The target is a DivIVA domain-containing protein from Actinomycetes, possibly just one domain of it: MSTGEDLATRKIPRSSTGYDRVEVDAFLARAAANLDGRGAMTSTEVRNTRFSTTSGLLGRGYQVQAVDALLDDLEQELRFRGR

The starting binder is an antibody Fv: VH: QVQLTESGPGLVAPSQSLSITCTVSGFSLSLLAVHWVRQPPGKGLEWLVVILISGSTAYNSALKSRLSISKDNSKSQVFLKMNSLQTDDTAMYYCARMGKVDYWGQGTTLTVSS VL: DIELTQSPATLSVTPGDSVSLSCRASQSVDDFLHWYQQKSHESPRLLIKYASSLVSGIPSRFSGSGSGTDFTLSINSVETEDFGMYFCQQGWTARSTFGGGTKLEIK

Backbone model:
């Protein structure tokens, strides 16, 4: 089971104020491709990634803490792979 | 909210094996690196093992021959096994996610005694 | 495995004192050094991530500094709720390690 496929089927907690879901989804799609051997994403790039935050209707963004944890674990995975 | 919960046997005889389970709720286990950490009574924290999001593992070098870790993403469970238990393996065992954001279980006590 | 050496093993202080706790790594861990607090009968709690970044909700009297091999946790004006154990942990390698801990106790 590919880590890239796991990222594509992920569940991430939502928040009325949180990270912009369009930005996060786009990043994770690219991360999934990279973990499947496509692309050049590095652990440094993940560490430096920033997302816009949003407020408004319930469920518009991803919970900040959940995305931060995911980015941290993705970074660790990439470092484990030497990237 | 993300929660990690340990469950284990409590009391085990020397030379037997430990099997403990960490159940993750509130977040996909496939997106978390999960660590096991133990703490003997009155002592410090000892890191045991990690299973990364890909399923790759790294083990405490001193304990590697006795440890194994696996997970089932569909059940949201991480499994720790430790063989050849001795009395000095008596400790609180925690599963945790560590780094920028930490999530710790409440721990499960293992007592190794005759 | 990367060894983390914490010193001193015990600090006995009066509330209001300011203290510094040391963590030294056997090889460079860049800034992948984190500080945890553990009070009696509780799970550890993250205080400082990446050597110097204060975790949200942790009082500003806690601060961290250092990189590479030498790291310091500082507590300005210790409060009664601060007594307990403090551990450093490196996340530089997948095979992580903890320091031996510093006990902060009331004099």
């Amino acid at each position: 089971m590919s880590t890239g496929e796991d990222l594509a089927t992920r569940k991430i907690p939502r928040s009325s104020t949180g990270y912009d879901r369009v930005e996060v989804d786009a990043f994770l799609a690219r991360a999934a491709a990279n973990l499947d051997g496509r692309g050049a994403m590095t652990s440094t790039e993940v560490r430096n990634t920033r997302f816009s935050t949003t407020s408004g209707l319930l469920g518009r963004g991803y919970q900040v803490q959940a995305v931060d944890a995911l980015l941290d674990d993705l970074e660790q995975e990439l470092r484990f792979r030497g990237r | 909210q993300v929660q990690l919960t340990e469950s284990g046997p409590g009391l085990v005889a020397p030379s037997q094996s430990l099997s403990i389970t960490c159940t993750v709720s509130g977040f996909s286990l496939s997106l978390l690196a999960v660590h096991w950490v133990r703490q003997p009574p009155g002592k410090g924290l000892e890191w045991l093992v990690v299973i990364l999001i890909s399923g790759s593992t790294a083990y405490n070098s001193a304990l590697k021959s006795r440890l194994s870790i696996s997970k089932d993403n569909s059940k949201s469970q991480v499994f720790l096994k430790m063989n050849s238990l001795q009395t000095d393996d008596t400790a609180m065992y925690y599963c945790a996610r560590m780094g920028k954001v930490d999530y710790w279980g409440q721990g499960t006590t293992l007592t190794v005694s005759s | 495995d990367i060894e983390l050496t914490q010193s001193p093993a015990t600090l006995s202080v009066t509330p209001g004192d300011s203290v510094s706790l040391s963590c030294r790594a056997s090889q460079s861990v860049d800034d992948f050094l984190h500080w945890y607090q553990q009070k009696s009968h509780e799970s550890p709690r993250l205080l400082i991530k990446y050597a110097s970044s204060l975790v949200s909700g942790i009082p500003s009297r806690f601060s961290g500094s250092g990189s590479g091999t030498d790291f310091t946790l500082s507590i300005n004006s210790v409060e009664t709720e601060d007594f307990g154990m403090y551990f450093c942990q490196q996340g530089w390698t997948a095979r992580s390690t903890f320091g031996g801990g510093t006990k902060l106790e009331i004099k």

The site is mostly helical. It combines an acidic stretch, including D72, D73 and E77, with basic R10, R47 and R79 and the aromatic ring of F80. Numbering runs sequentially along each chain and follows no antibody scheme.

Nothing here is measured in a lab: structures and outcomes alike are computed. Each variant is compared with the parent, meaning the best design so far.

How does heavy-chain L31S with light-chain S96F affect predicted binding? Heavy-chain L31, in CDR-H1, rests against target L7, R10 and L70. Light-chain S96, in CDR-L3, has no lasting contact.

Result: Predicted binding improves, and this variant becomes the parent. The serine keeps only the R10 contact, while the phenylalanine meets target Q76, which also gains hydrogen bonds from heavy-chain H35 and the M98 backbone. A smaller residue at 31 may let the loops settle closer around Q76, though either mutation could be responsible.

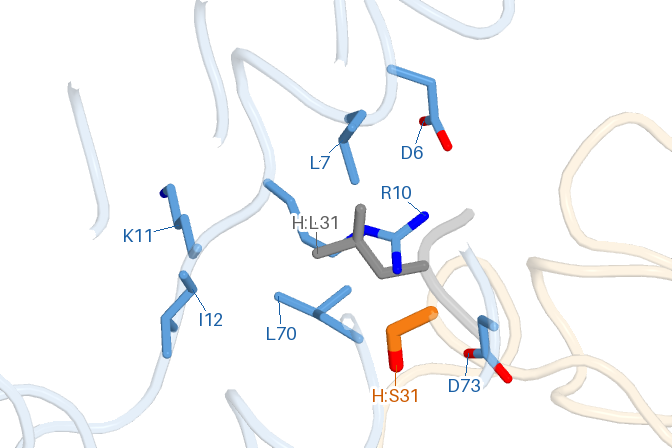
Heavy-chain L31S near target L7, R10 and L70, with the old side chain in gray, the new one in orange and target residues in blue. Here and below, any dashes link polar atoms that lie close in one sampled model; some don't hold up in repeat predictions, and the text doesn't count them.

Could heavy-chain F27L with light-chain D31N boost affinity? Heavy-chain F27 lies against target A66 and A69, and light-chain D31 forms a salt bridge with target R47.

Result: No, predicted affinity falls. The leucine makes no consistent contact, and the asparagine holds R47 by a hydrogen bond without the charge pairing. Either loss could explain the drop.

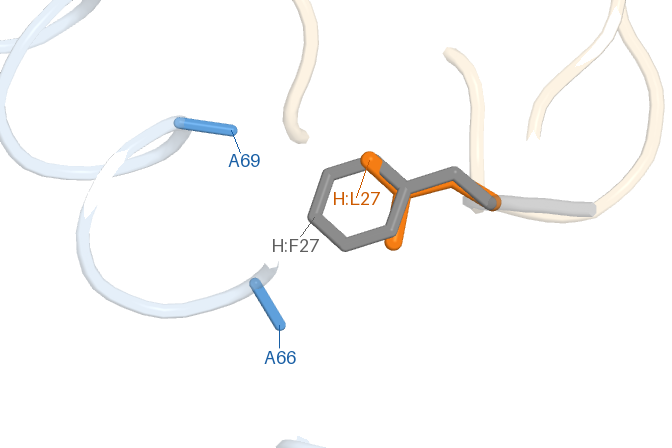
Heavy-chain F27L beside target A66 and A69.

Is the binder worse than the parent after heavy-chain S31W/A33Y? In CDR-H1, S31 touches target R10, and the A33 backbone hydrogen-bonds to target D73.

Result: Yes, it is predicted to bind far worse, and no reliable complex emerges. Two large rings probably crowd a loop that sits close to the target.

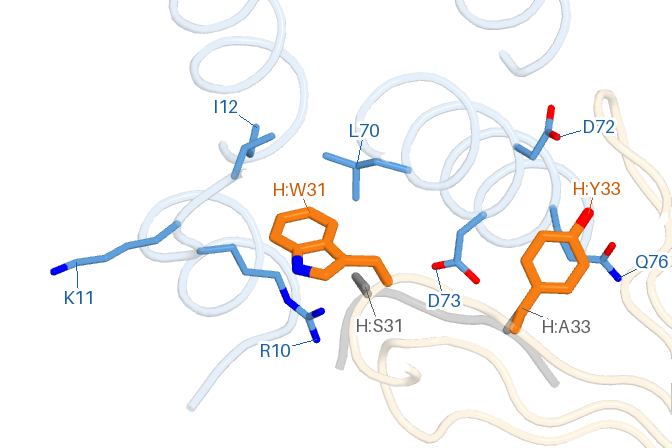
Heavy-chain S31W/A33Y with target R10, L70, D73 and Q76.

What happens to binding with heavy-chain F27I/A33P? F27 covers target A66 and A69, while A33 supplies the backbone hydrogen bond to target D73.

Result: Predicted binding drops sharply, leaving no trustworthy arrangement to inspect. Proline has no backbone NH to offer a carboxylate, so it plausibly breaks the D73 bond, although the isoleucine may also contribute.

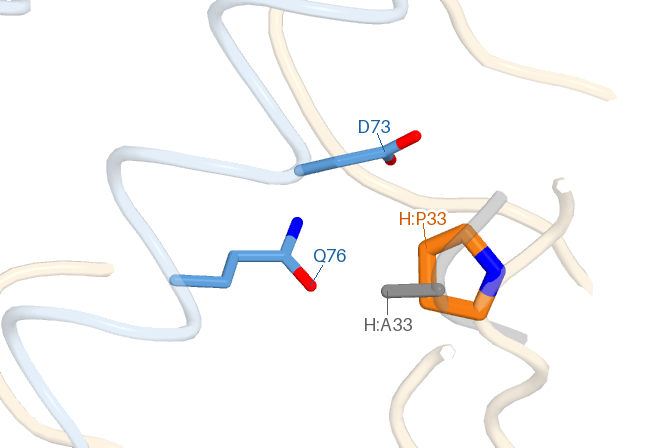
Heavy-chain A33P near target D73 and Q76.

Could heavy-chain K100S strengthen binding? This CDR-H3 lysine lies along target D68 and D72, holding D72 through both a salt bridge and a backbone hydrogen bond.

Result: No, binding is predicted to be much weaker. Serine still hydrogen-bonds to D72 but loses the salt bridge and the packing, and hydrogen bonds to target Q76 and E77 disappear elsewhere. This lone mutation suggests that the acidic patch suits a long, positive side chain.

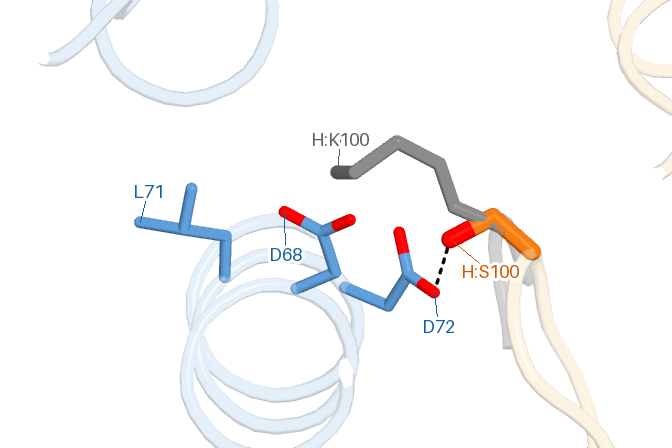
Heavy-chain K100S beside target D68, L71 and D72.

Does heavy-chain S54R with light-chain A94R make a worse binder? Heavy-chain S54, in CDR-H2, touches target T3 and hydrogen-bonds to E77 through both side chain and backbone. Light-chain A94 rests on target F80.

Result: Yes, far worse in the prediction. Heavy-chain R54 forms salt bridges with target D6 and D73, but abandons E77 and approaches the like charge of R10. Light-chain R94 still touches F80. The new bridges apparently cannot offset the disruption, which includes the loss of heavy-chain K100's own salt bridge.

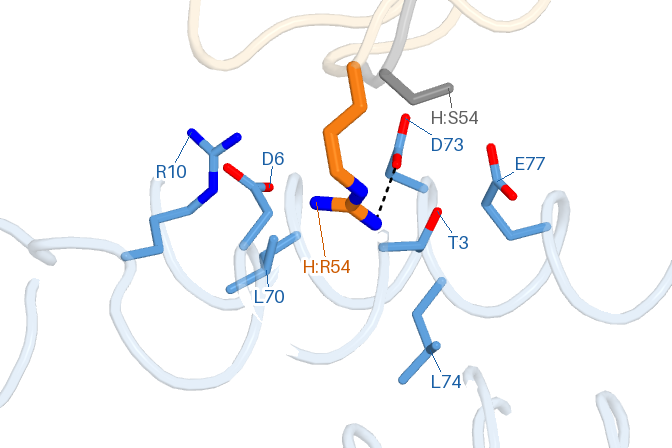
Heavy-chain S54R near target D6, R10, D73 and E77, with the old binder laid onto the new pose.

How does binding respond to heavy-chain I53P/V101Y? I53, in CDR-H2, nestles against target T3, D73 and E77. V101, in CDR-H3, contacts target Q65, D68 and A69, and its backbone bonds to D72.

Result: Predicted binding falls steeply, and the binder cannot be placed with confidence. Proline may distort one loop, or tyrosine may overfill the space beside the other.

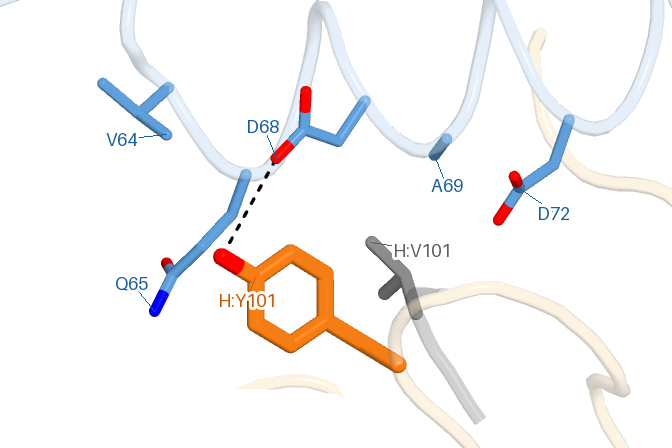
Heavy-chain V101Y with target Q65, D68, A69 and D72.

Could light-chain F32Y/W92K raise affinity? F32, in CDR-L1, and W92, in CDR-L3, both lean on target R79, and the W92 backbone hydrogen-bonds to it.

Result: Yes, predicted affinity rises, and this becomes the parent. Tyrosine preserves the packing on R79 and adds a hydrogen bond, while lysine retains the backbone bond. A ring with a hydroxyl seems a good partner for this arginine, though the two mutations' effects cannot be separated.

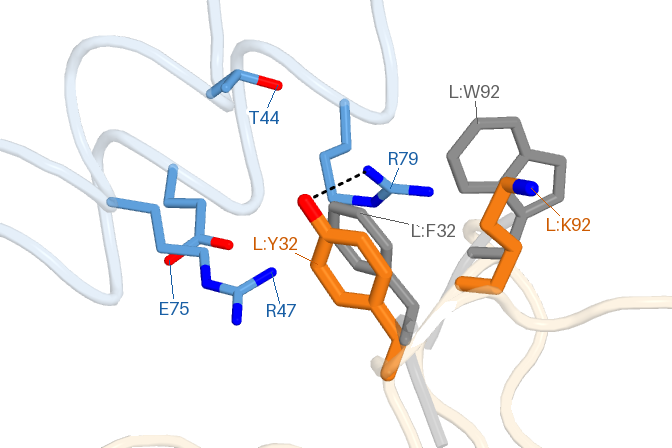
Light-chain F32Y/W92K near target R47, E75 and R79.

Is the binder worse after heavy-chain T57D/K100R? T57 only grazes target F80, whereas K100 packs along target D68 and D72 and pairs with D72's charge.

Result: No, it is predicted to bind about the same, so the parent stays. The aspartate remains peripheral. Arginine keeps the lysine's contacts and adds a salt bridge to target E75, suggesting that either long, basic residue fits, with no evident reward for the extra bridge.

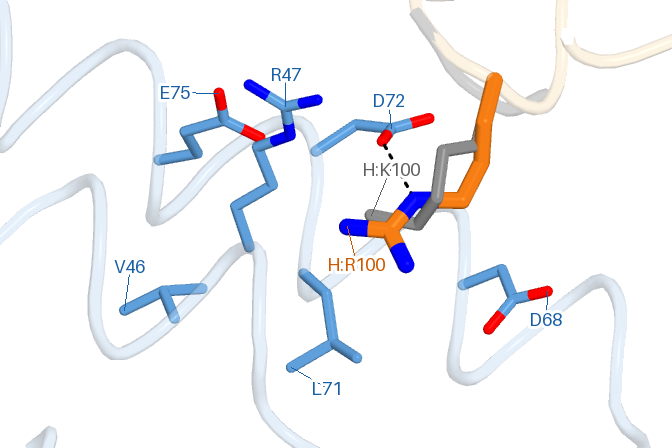
Heavy-chain K100R among target D68, D72 and E75.

What does heavy-chain M98L/K100S do to binding? In CDR-H3, the M98 backbone hydrogen-bonds to target Q76, and K100 engages target D68 and D72.

Result: Predicted binding goes down. The leucine loses the Q76 bond and merely brushes target D72 and D73. The serine again keeps hydrogen bonds to D72 without the packing or salt bridge, and its earlier showing alone makes it the likelier cause.

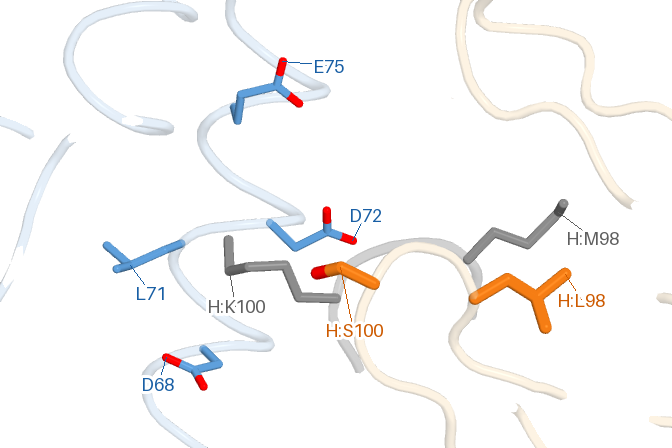
Heavy-chain M98L/K100S near target D68, D72 and E75.

Could heavy-chain S28D/S31L tighten binding? In this parent, S28 hydrogen-bonds to the backbone of target K11, while S31 bonds to target D6 and, through its backbone, to R10.

Result: No, the prediction is for much weaker binding. The aspartate loses touch with the target. The restored leucine packs against D6, L7, R10 and L70 but gives up serine's hydrogen bonds. This fits a preference for a small polar residue at 31, although the lost K11 bond could matter too.

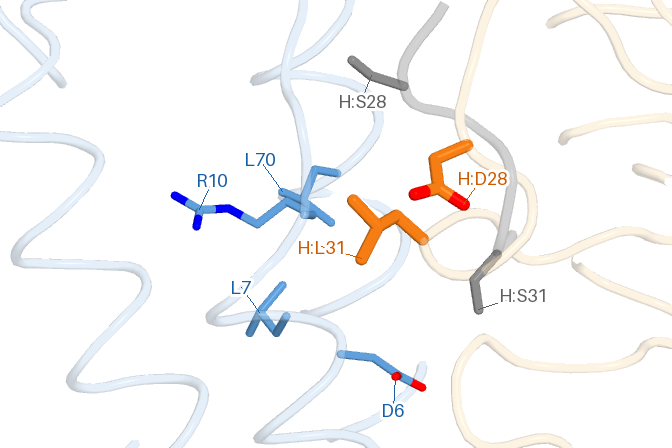
Heavy-chain S28D/S31L near target D6, L7, R10 and L70, with the old binder laid onto the new pose.

Does heavy-chain M98I leave the binder worse than the parent? The methionine's contact is a backbone hydrogen bond to target Q76.

Result: No, predicted binding is about level, and the parent is kept. Isoleucine makes the same bond, so the position of the backbone probably matters more here than the methionine side chain.

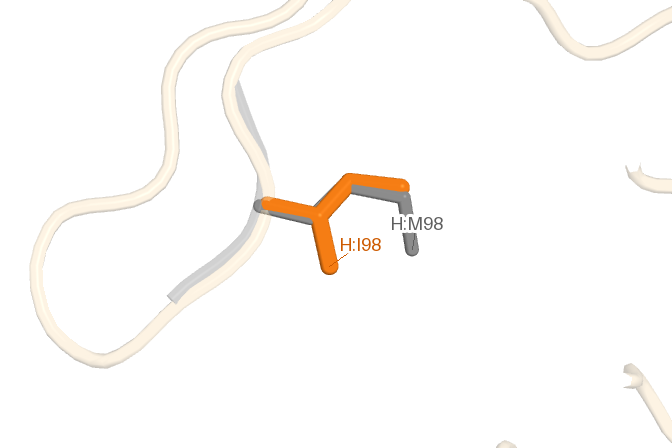
Heavy-chain M98I, with no target residue close enough to be drawn.

How is binding affected by light-chain T93I/F96L? In this parent, these CDR-L3 residues make only glancing contact, T93 with target R79 and F96 with target Q76.

Result: Predicted binding is essentially unchanged, and neither mutation is carried forward. Neither new side chain keeps a regular contact, suggesting that both positions are secondary. Heavy-chain K100 also loses its salt bridge at no apparent cost, so its value may extend beyond that one pairing.

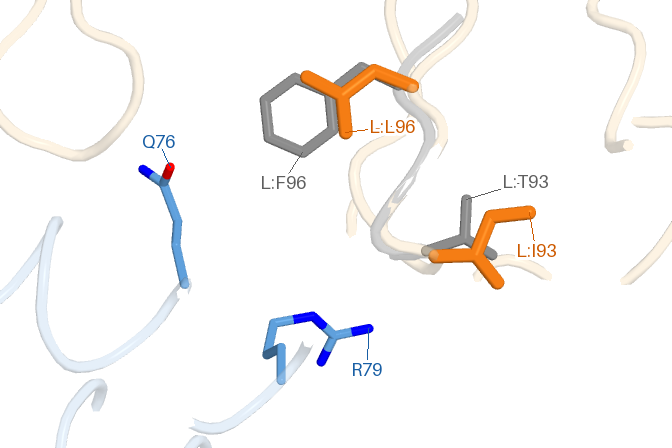
Light-chain T93I/F96L near target Q76 and R79.

Could heavy-chain K100D with light-chain Y32F boost affinity? Heavy-chain K100 sits against target D68 and D72, and light-chain Y32 both packs against and hydrogen-bonds to target R79.

Result: No, predicted binding is far weaker, with no dependable docked structure. An aspartate would face two like charges, and phenylalanine lacks the hydroxyl. Repulsion is probably the larger problem, since earlier parents dock well with light-chain F32.

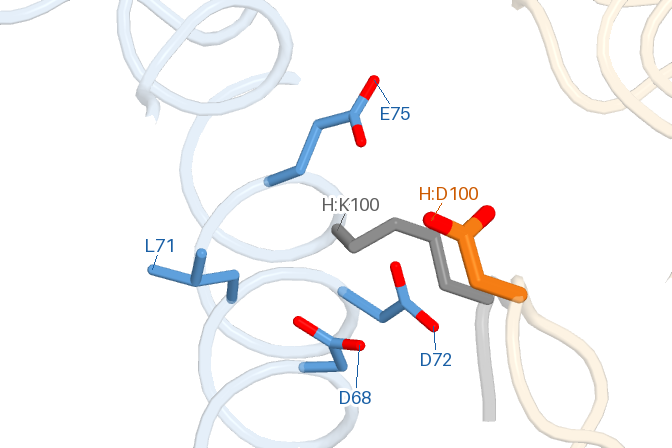
Heavy-chain K100D facing target D68, D72 and E75.

Is the binder worse with heavy-chain L32K and light-chain K92Y? Heavy-chain L32, in CDR-H1, just skims target R10 and D73. Light-chain K92 bonds to target R79 through its backbone.

Result: Yes, it is predicted to be far worse, and the complex is too uncertain to read. A long, positive side chain near R10 may fit poorly. The tyrosine is a less obvious suspect, since earlier parents tolerate tryptophan there, but it cannot be excluded.

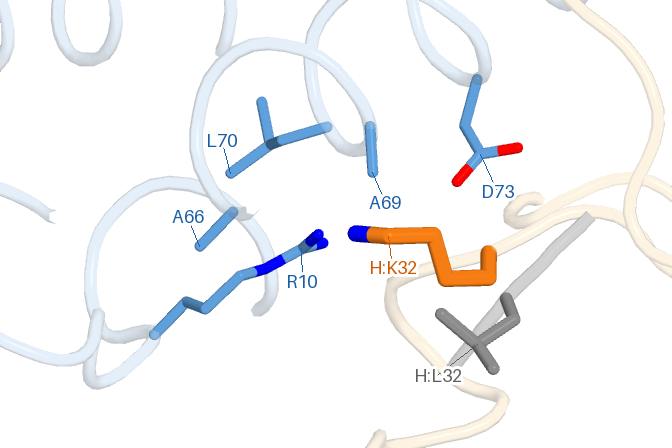
Heavy-chain L32K near target R10, L70 and D73.

How does heavy-chain L32A affect binding? The leucine lies at the edge of the contact, only lightly touching target R10 and D73.

Result: Predicted binding goes up, and this becomes the parent. Alanine itself hardly reaches D73, but heavy-chain S31 gains a hydrogen bond to R10, heavy-chain A58 meets target F80, and light-chain F96 settles against target Q76. A few other contacts fade. The benefit is probably indirect, with less bulk letting CDR-H1 seat better.

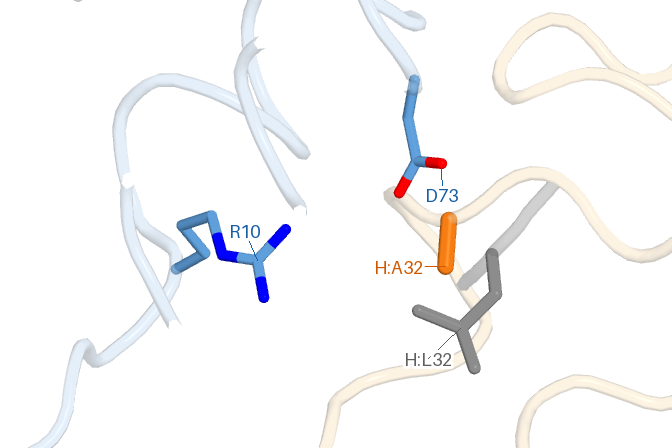
Heavy-chain L32A beside target R10 and D73.

The best design carries heavy-chain L31S/L32A and light-chain F32Y/W92K/S96F. Its modelled interface is confident, and it is predicted to bind far better than the start: VH: QVQLTESGPGLVAPSQSLSITCTVSGFSLSSAAVHWVRQPPGKGLEWLVVILISGSTAYNSALKSRLSISKDNSKSQVFLKMNSLQTDDTAMYYCARMGKVDYWGQGTTLTVSS VL: DIELTQSPATLSVTPGDSVSLSCRASQSVDDYLHWYQQKSHESPRLLIKYASSLVSGIPSRFSGSGSGTDFTLSINSVETEDFGMYFCQQGKTARFTFGGGTKLEIK

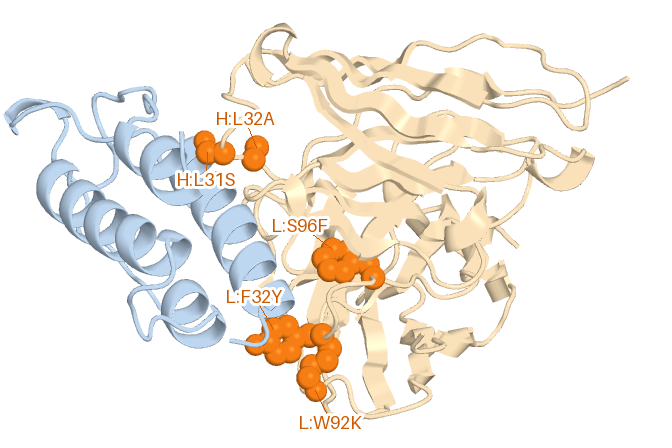
The whole final complex, with the target in pale blue, the binder in pale orange and side chains that differ from the start as orange spheres.

For this target, the predictions favor a compact CDR-H1: serine at heavy-chain 31 to bond with target R10, and alanine at 32 and 33, with the backbone of 33 free to meet target D73. They favor lysine or arginine at heavy-chain 100 against target D68 and D72, supported by heavy-chain R97 pairing with D73. Target Q76 takes hydrogen bonds from heavy-chain H35 and the backbone of 98, where methionine or isoleucine serves. Target E77 suits the small, polar heavy-chain S54, with I53 packed alongside, and F80 is covered by heavy-chain L52, S56 and A58 and light-chain A94. On the light chain, the favored partners are tyrosine at 32 for target R79 and aspartate at 31 for target R47.

The clearest thing to avoid is a short or acidic residue at heavy-chain 100. On evidence from paired mutations, the predictions also disfavor bulk at heavy-chain 31 to 33 or 101, proline at 33 or 53, and new positive charge near target R10.